Designing a minibinder against a response regulator

The target is a response regulator from Acetobacteraceae, possibly a single domain of it: MANHGSNTGHRPLKVLVVEDELLIADYLGQVIEDAGHEVAGIAPTVAAALRILDGETVDLVSLDVKLPGGADGVDLAGMLRARGGPPFLFVTGSGDPAFRARCEATGPLAILQKPVSPSALTAVLASAARGAERQEESGPSGSPPRDACG

The starting design is a 93-residue minibinder: NNFTPGEEREIKAEIRRLVIRALSEMFPEVAASVVREAVSRYINALFENLGDFVGRGEKTEEEIFQKIRGYAEKDRATKRAILEFEEARQARQ

In silico complex, binder last:
């Protein structure tokens, strides 16, 4: 029964949204909820994101690259990688090649350019949900190479 | 913010009116009902981002509108996508 025509067999993800513009954060949260997932929290800074990660179960992090307060979304991605944290995707409004190269180096599930399309984010969420199920039931996380997003 | 509930209501009303005006001017192709509903849906986020500016100090309506216009223009494409998302939501019920 591995063949589904929809995502009805997947457990809702708890998604942390890291975004300092609250209109955008709320929009992303509504796309996440429309896709059948949960918003674990909204964090306008890296420090706020780390507090939520320390206090909540988070299955996926959506990272805006540019954030106030010195540390950026790529810095947070590096911290997640170093501590074995949840997978993440980037949301960027800039075509800056230097930021894109930094983003790619951290191994994200996807890099989405603003404006974030609901279908693109929904697809990344579905891919992340399949990855989470594999972690619960089977071996190493490197098994499914078929869902390239970048 | 240290606003009373009455002050918050008045600030939100001003934000609502001026954001609707700004978005309607920026995106004349978007139906007025979509703009109004989107602003209503996101009014708490708008208040958190703009409420201190709108509610503090001596500012003219024009100064407030220019701030709001600048806020909307900062990421114009995303603001359009938010309105399109609301339009699609209304069509789906």

The site on the target includes the helical residues Leu22, Leu23, Ile24, Asp26, Tyr27, Gln30, Val31, Asp34 and Pro118, along with Glu21 and Pro115 in loops. The binder meets it with its second and third helices. Every structure here, like every gain, loss or tie, is computed rather than measured. Each mutant is made from and compared with the template, meaning the best design so far.

1. Is predicted binding impaired by A77I? Result: Yes, severely. In the template, Ala77 on the binder's third helix rests against the target's Pro115. With isoleucine there, the complex can no longer be modelled with confidence. A plausible reading is that this spot has room for a methyl group but not for a branched side chain. Ala77 stays.

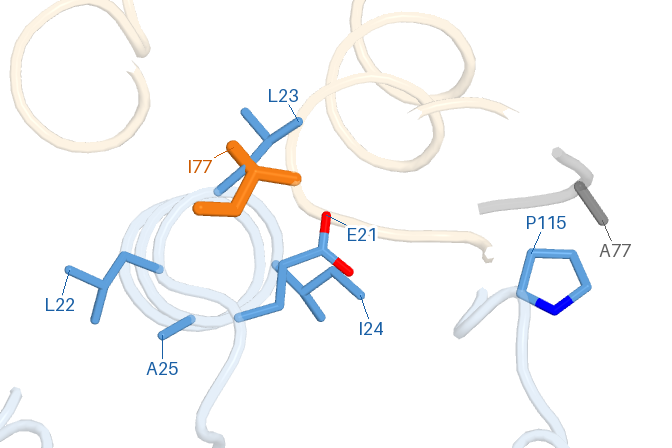
A77I is laid onto the template's pose, with the old side chain in gray, the new one in orange and target residues, including Ile24 and Pro115, in blue. Each close-up shows one of several predicted models, with close polar atoms joined by dashes; a bond that most other predictions lack is treated as absent in the text.

2. Are A81E, I82K and R89G together likely to make the binder stickier toward the target? Result: No, likely far less sticky. All three lie on the third helix, where Ala81 grazes the target's Tyr27 and Pro115, Ile82 packs against its Leu23 and Tyr27, and Arg89 hydrogen-bonds to its Gln30. The mutant has no reliable placement. Putting charges against nonpolar surface could be costly, as could a helix-loosening glycine, but the effects cannot be separated. None is kept.

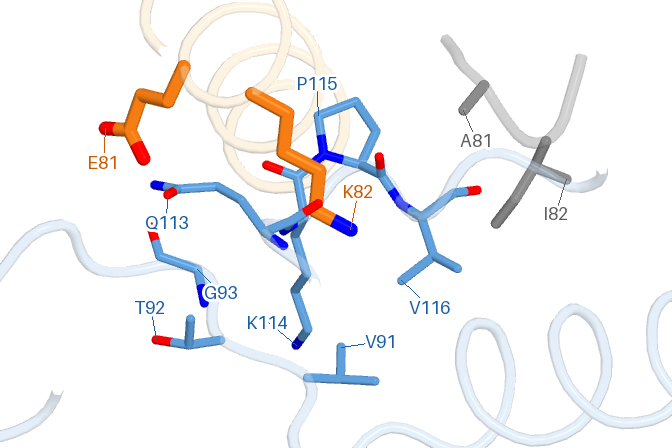
I82K and A81E are laid onto the template's pose, with target residues including Lys114, Pro115 and Val116.

3. What verdict would you give Y71L for binding the target? Result: Very unfavourable; predicted binding falls steeply. The binder's Tyr71, on the third helix, lies against the target's Glu21 and Leu23 and hydrogen-bonds to the glutamate. With leucine, no dependable binding arrangement emerges. Leucine is hydrophobic but shorter and has no hydroxyl, so the position may need the reach and broad face of a ring. Tyr71 remains.

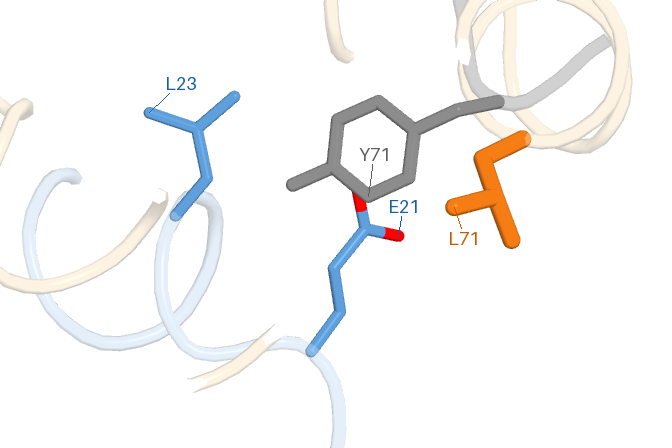
Y71L is shown with the target's Glu21 and Leu23.

4. Is binding expected to be impaired by A77V? Result: Yes, badly. Valine is smaller than isoleucine, yet replacing the alanine that touches the target's Pro115 again leaves the binder's position uncertain. Both substitutes branch close to the backbone and suit helices less well than alanine, so crowding, helix strain or both could be responsible. The template is unchanged.

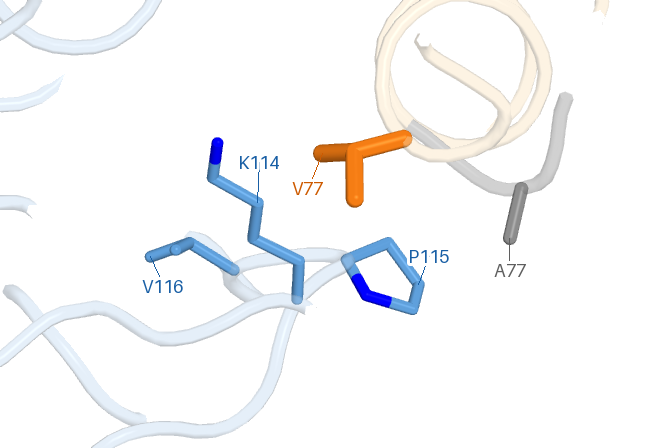
A77V is overlaid on the template's pose beside the target's Lys114, Pro115 and Val116.

5. Is K79Y likely to make the binder stickier? Result: Yes, likely stickier. Lys79, on the binder's third helix, forms a salt bridge with the target's Glu21 and leans on its Leu23. Tyrosine gives up the bridge and keeps the leucine contact. Elsewhere, the binder's Ala81 settles against the target's Tyr27, while its Tyr71 loses the hydrogen bond to Glu21 and the packing on Leu23, and its Thr78 leaves Ile24. With so much lost, the contacts do not fully explain the gain, though a ring may cover Leu23 better than a flexible lysine does. This mutant becomes the template.

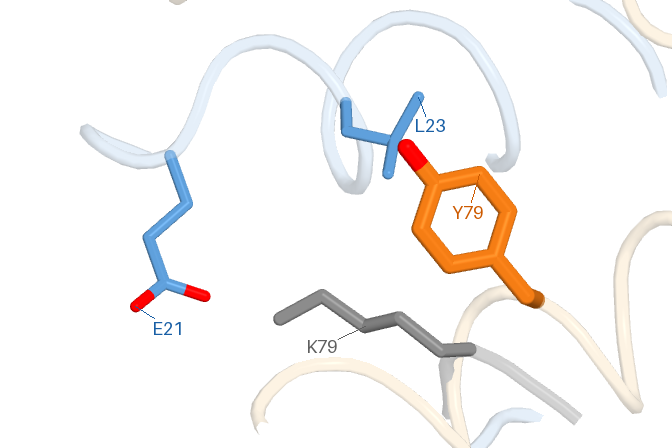
K79Y is shown with the target's Glu21 and Leu23.

6. How would you judge E10R for binding the target? Result: Favourable; computed binding goes up. Position 10 is on the binder's first helix, and neither glutamate nor arginine makes a lasting contact with the target. The interface therefore offers no direct explanation. Reversing the charge might suit the acidic site from a distance or steady the binder's own fold, but both ideas are conjecture. Arg10 is carried forward.

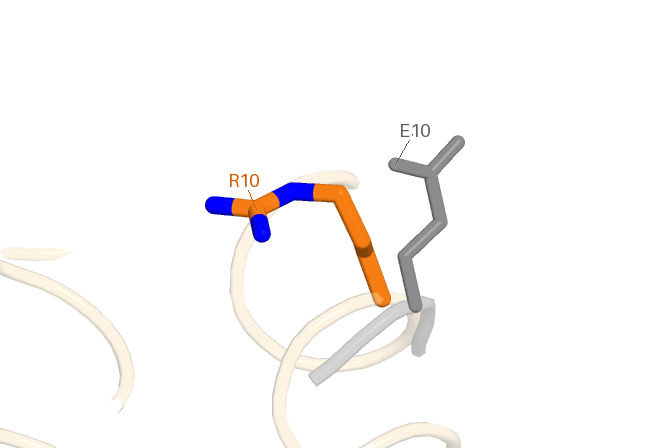
E10R is shown with no target residue near enough to draw.

7. Does F85N impair predicted binding? Result: Yes, heavily. Phe85, on the binder's third helix, spreads across the target's Tyr27, Gln30, Val31, Asp34 and Pro118. With asparagine, no trustworthy complex is obtained. A small polar amide is presumably a poor cover for the nonpolar patch formed by Tyr27, Val31 and Pro118. Phe85 is retained.

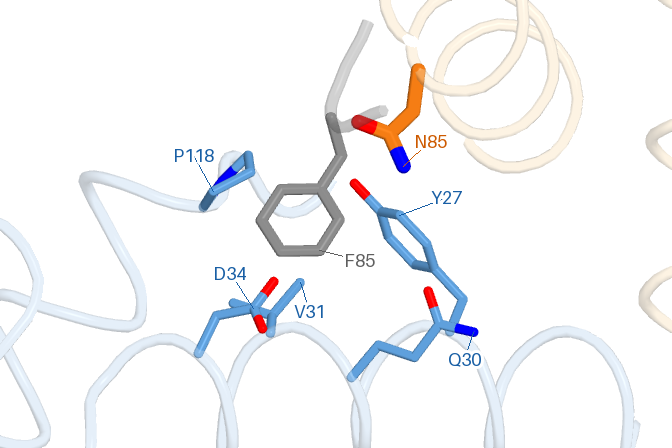
F85N is shown among the target's Tyr27, Gln30, Val31, Asp34 and Pro118.

8. Is F85V likely to make the binder stickier toward the target? Result: No, likely much less sticky. Valine keeps the position nonpolar, but the binder again finds no convincing seat on the target. Taken with the asparagine mutant, this suggests that hydrophobicity is not enough, and that spanning the surface from the target's Tyr27 to its Pro118 takes something of phenylalanine's size and shape. The template stands.

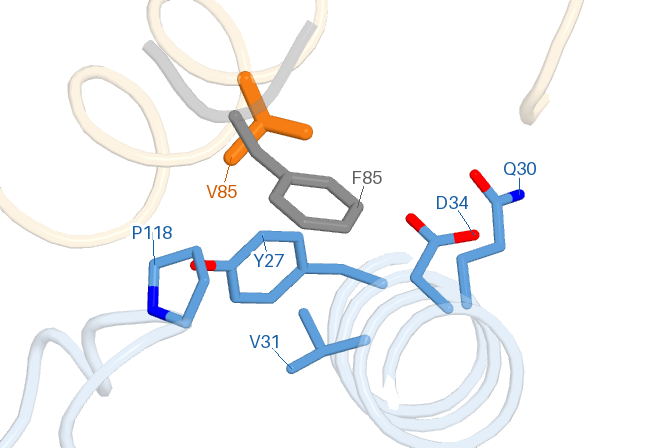
F85V is shown facing the target's Tyr27, Gln30, Val31, Asp34 and Pro118.

9. What verdict would you give N49D? Result: Strongly unfavourable; modelled binding drops sharply. In the starting design, Asn49 on the binder's second helix hydrogen-bonds to the backbone of the target's Leu22, but in the present template it only brushes Leu22 and Leu23. Aspartate does the same, so the contacts leave the drop unexplained. An added negative charge near an acidic site may be unwelcome in this particular template. The change is not adopted here.

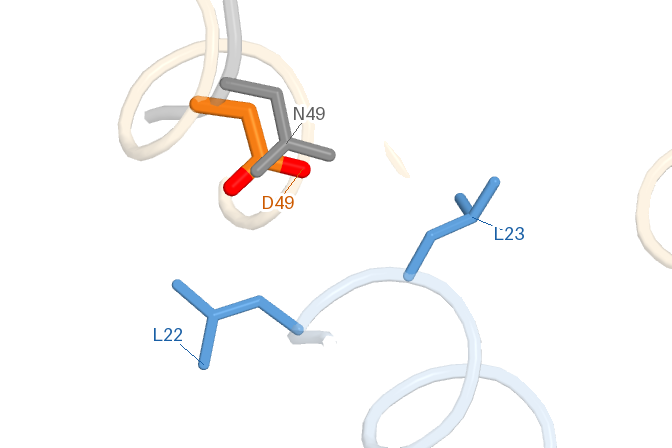
N49D is shown next to the target's Leu22 and Leu23.

10. Is predicted binding impaired by D75Y? Result: Yes, greatly. Asp75, on the binder's third helix, begins in a salt bridge with the target's Lys114, but by now sits close to the like charge of the target's Glu21. Tyrosine removes that repulsion, hydrogen-bonds to Glu21 and packs against Glu21 and Leu23. All of this looks helpful, and none of it accounts for the loss. Attractive local contacts do not guarantee a better design, and the template keeps Asp75.

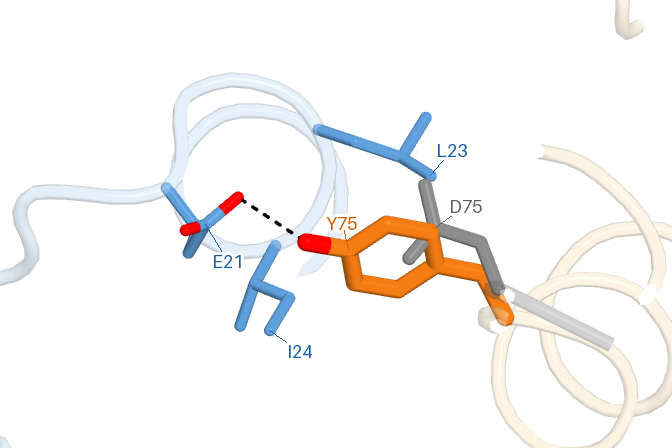
D75Y is shown with the target's Glu21, Leu23 and Ile24.

11. Is Y42D likely to make the binder stickier? Result: No, likely far less sticky. Tyr42, on the binder's second helix, lies across the target's Leu23, Asp26, Tyr27 and Gln30. The aspartate mutant cannot be placed with any assurance. It probably suffers both from losing a broad packing surface and from bringing a negative charge toward Asp26. Tyr42 stays.

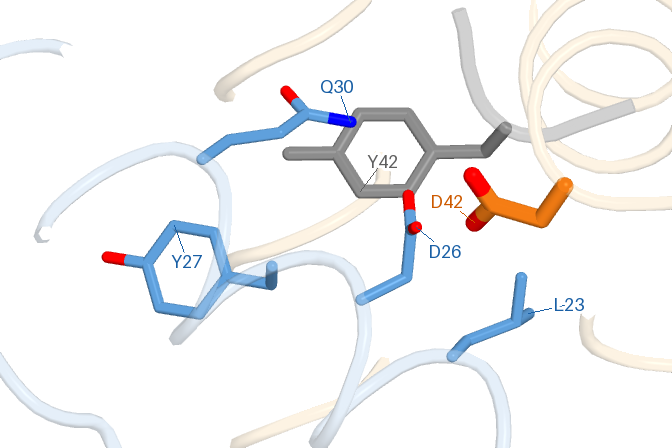
Y42D is shown against the target's Leu23, Asp26, Tyr27 and Gln30.

12. What is your verdict on N49D, D75Y and Y79F together? Result: Favourable; predicted binding rises. The binder's Asp49 still only skims the target's Leu22 and Leu23, and Phe79 packs on Leu23 as the tyrosine did. Tyr75 replaces the charge near the target's Glu21 and lies against Glu21, Leu23 and Ile24, this time without a hydrogen bond. The binder's Tyr71 also regains Leu23, and its Arg41 gains a hydrogen bond to the target's Gln30 that involves the backbone. N49D and D75Y each do poorly alone, so context matters. Perhaps dropping the hydroxyl at 79 lets the rings at 71, 75 and 79 fit together around Leu23, but Y79F is not tested alone and the credit belongs to the combination. All three changes enter the template.

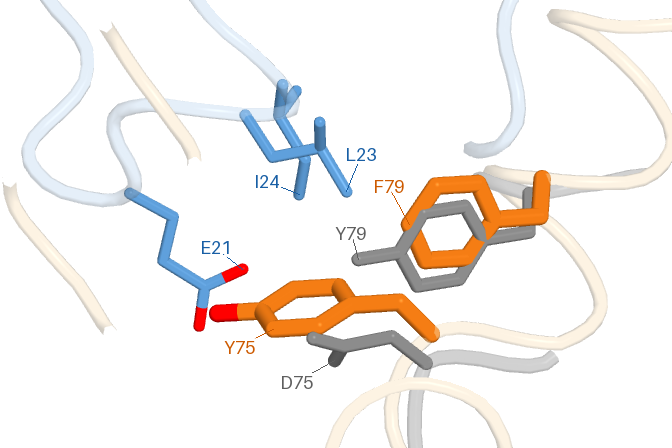
D75Y and Y79F are shown with the target's Glu21, Leu23 and Ile24.

13. Is computed binding impaired by combining Y42R, D49E and F85L? Result: Yes, by a wide margin. The binder's Arg42 forms a salt bridge with the target's Asp26 and still touches Gln30, but gives up Leu23 and Tyr27. Glu49 packs on the target's Leu22. Leu85 holds Tyr27, Gln30 and Pro118 but no longer reaches Val31 or Asp34. The binder's Arg41 also loses its hydrogen bond to Gln30, and its Arg92 loses a salt bridge to Asp34. The new contacts seem not to make up for two lost rings, although no single change can be blamed. The set is discarded.

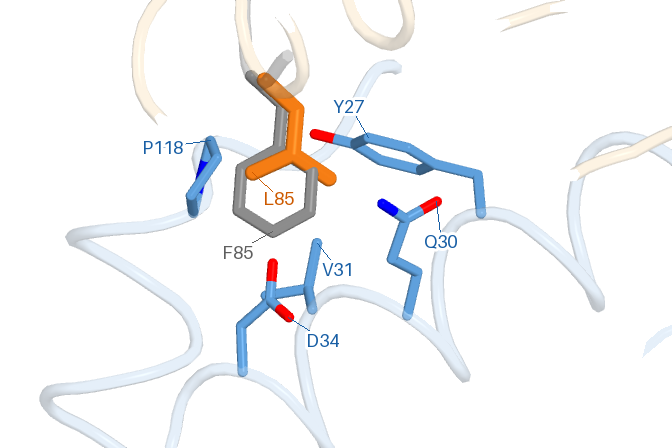
F85L is shown with the target's Tyr27, Gln30, Val31, Asp34 and Pro118.

14. Is E48I likely to make the binder stickier toward the target? Result: No, likely about unchanged. Glu48, on the binder's second helix, rests on the target's Leu22, and so does isoleucine. The carbon stem of glutamate may already supply what this contact needs. Glu48 is kept.

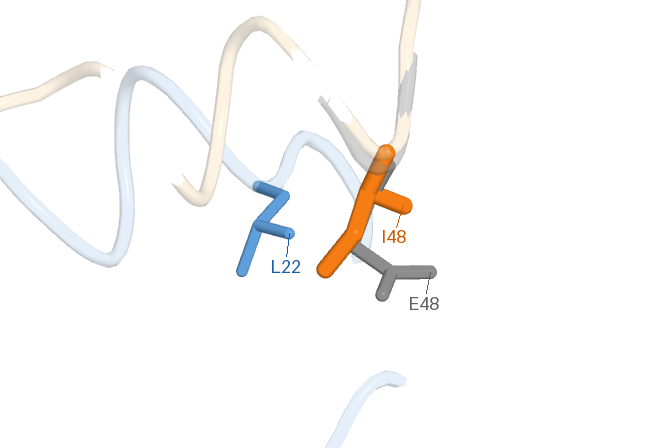
E48I is shown beside the target's Leu22.

15. How would you rate L46K for binding the target? Result: Very unfavourable; predicted binding plunges. Leu46, on the binder's second helix, makes only glancing contact with the target's Leu23, yet lysine leaves the complex without a well-defined arrangement. So light a contact hardly explains the loss. The leucine may support the binder's own helix packing, or a charge may be poorly tolerated beside the nonpolar cluster around Leu23. Leu46 remains.

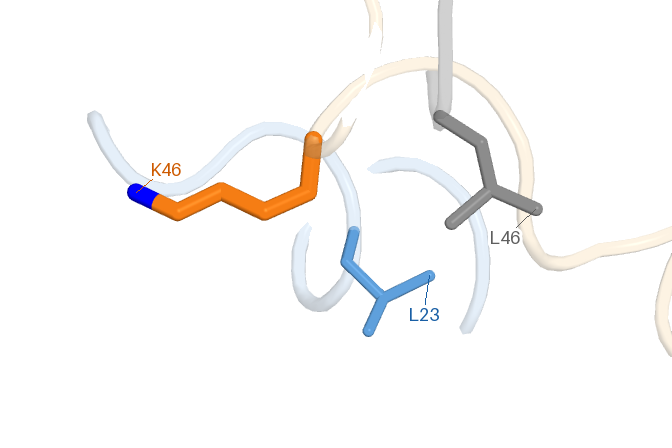
L46K is laid onto the template's pose near the target's Leu23.

16. Is predicted binding impaired by E14V? Result: No, it's essentially preserved. Position 14 is on the binder's first helix, and neither residue keeps any steady hold on the target. Removing a negative charge from this helix is evidently not enough to reproduce the gain seen with E10R. The template keeps Glu14.

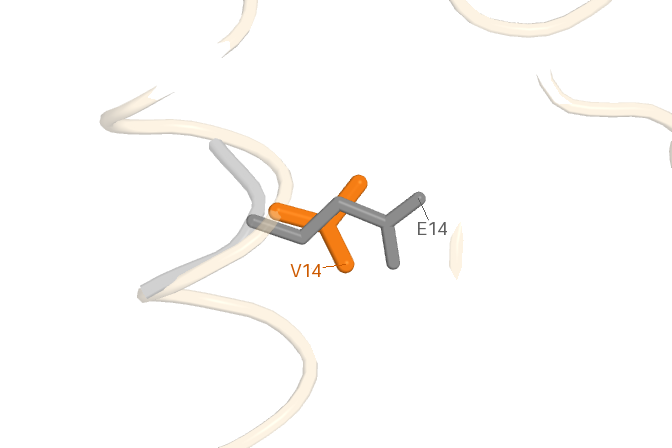
E14V is shown with no target residue close enough to appear.

17. Is R89K likely to make the binder stickier? Result: No, likely much the same. Arg89, on the binder's third helix, now only grazes the target's Gln30 and Asp34, and lysine does likewise with the same charge. The hydrogen bond between the binder's Arg41 and Gln30 disappears at no evident cost, which suggests it is not essential. Arg89 stays.

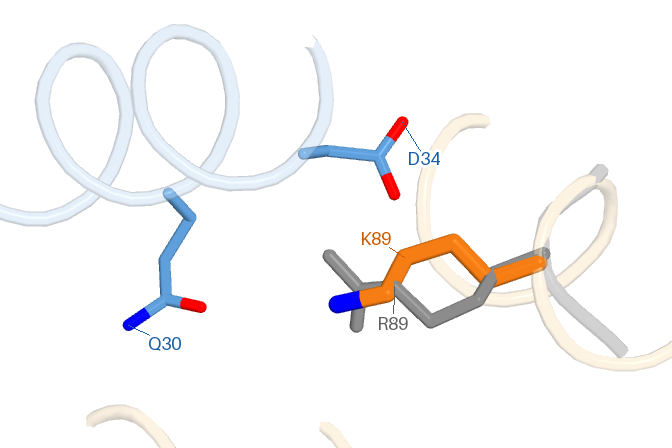
R89K is shown with the target's Gln30 and Asp34.

18. What verdict would you give Y42F, A45G and R89I together? Result: Unfavourable; modelled binding goes down. The binder's Phe42 keeps the target's Asp26, Tyr27 and Gln30 but loses Leu23. Ala45, on the second helix, packs against the target's Leu22 and Asp26, whereas glycine scarcely reaches Asp26. Ile89 just brushes the target's Asp34, and the binder's Arg41 loses its hydrogen bond to Gln30. Thinner packing and a more flexible helix are plausible causes, but the changes are not tested separately. None is carried forward.

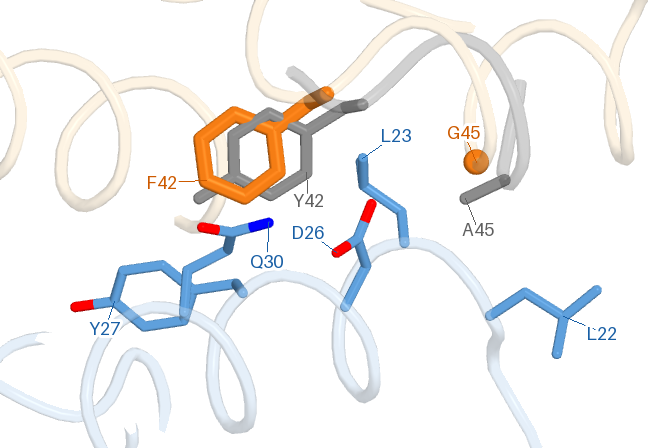
Y42F and A45G are shown with the target's Leu22, Leu23, Asp26, Tyr27 and Gln30.

The best design overall is mutant 12, which differs from the start by E10R, N49D, D75Y and K79F. Its interface is modelled with confidence, and its predicted binding is far better than that of the starting design.

Its sequence is: NNFTPGEERRIKAEIRRLVIRALSEMFPEVAASVVREAVSRYINALFEDLGDFVGRGEKTEEEIFQKIRGYAEKYRATFRAILEFEEARQARQ

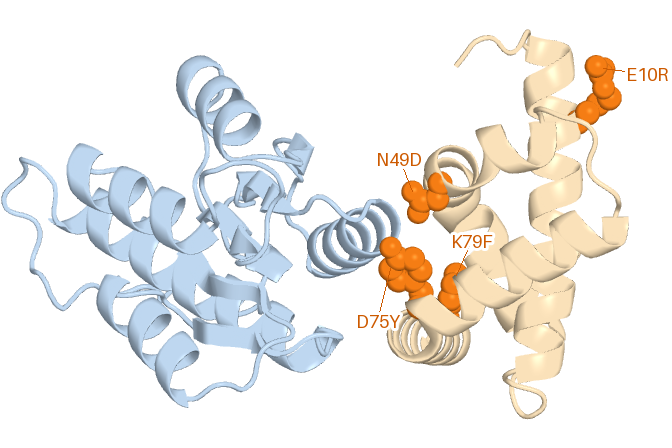
The whole final complex is shown with the target in pale blue, the binder in pale orange and the side chains that differ from the start as orange spheres.

What does this target want from a binder? The predictions favour broad nonpolar cover for its Leu23 and Tyr27. On the binder, Tyr71, Tyr75, Thr78 and Phe79 gather around Leu23, while Tyr42 and Ile82 span both residues. A large ring at 85 covers the patch running from Tyr27 to Val31 and Pro118. Alanine is favoured at 77, against the target's Pro115, and the best design also keeps alanines at 45 and 81 and a leucine at 46. Arginine at 10 helps without touching the target, whereas positions 14, 48 and 89 tolerate the single changes tried.

The predictions argue against branched side chains at 77, against giving up the rings at 42, 71 and 85, and against aspartate at 42 or lysine at 46. They give little reason to protect a salt bridge at the expense of packing. Finally, they favour Asp49 and Tyr75 only together with each other and Phe79, so changes around the target's Leu23 are best judged in combination.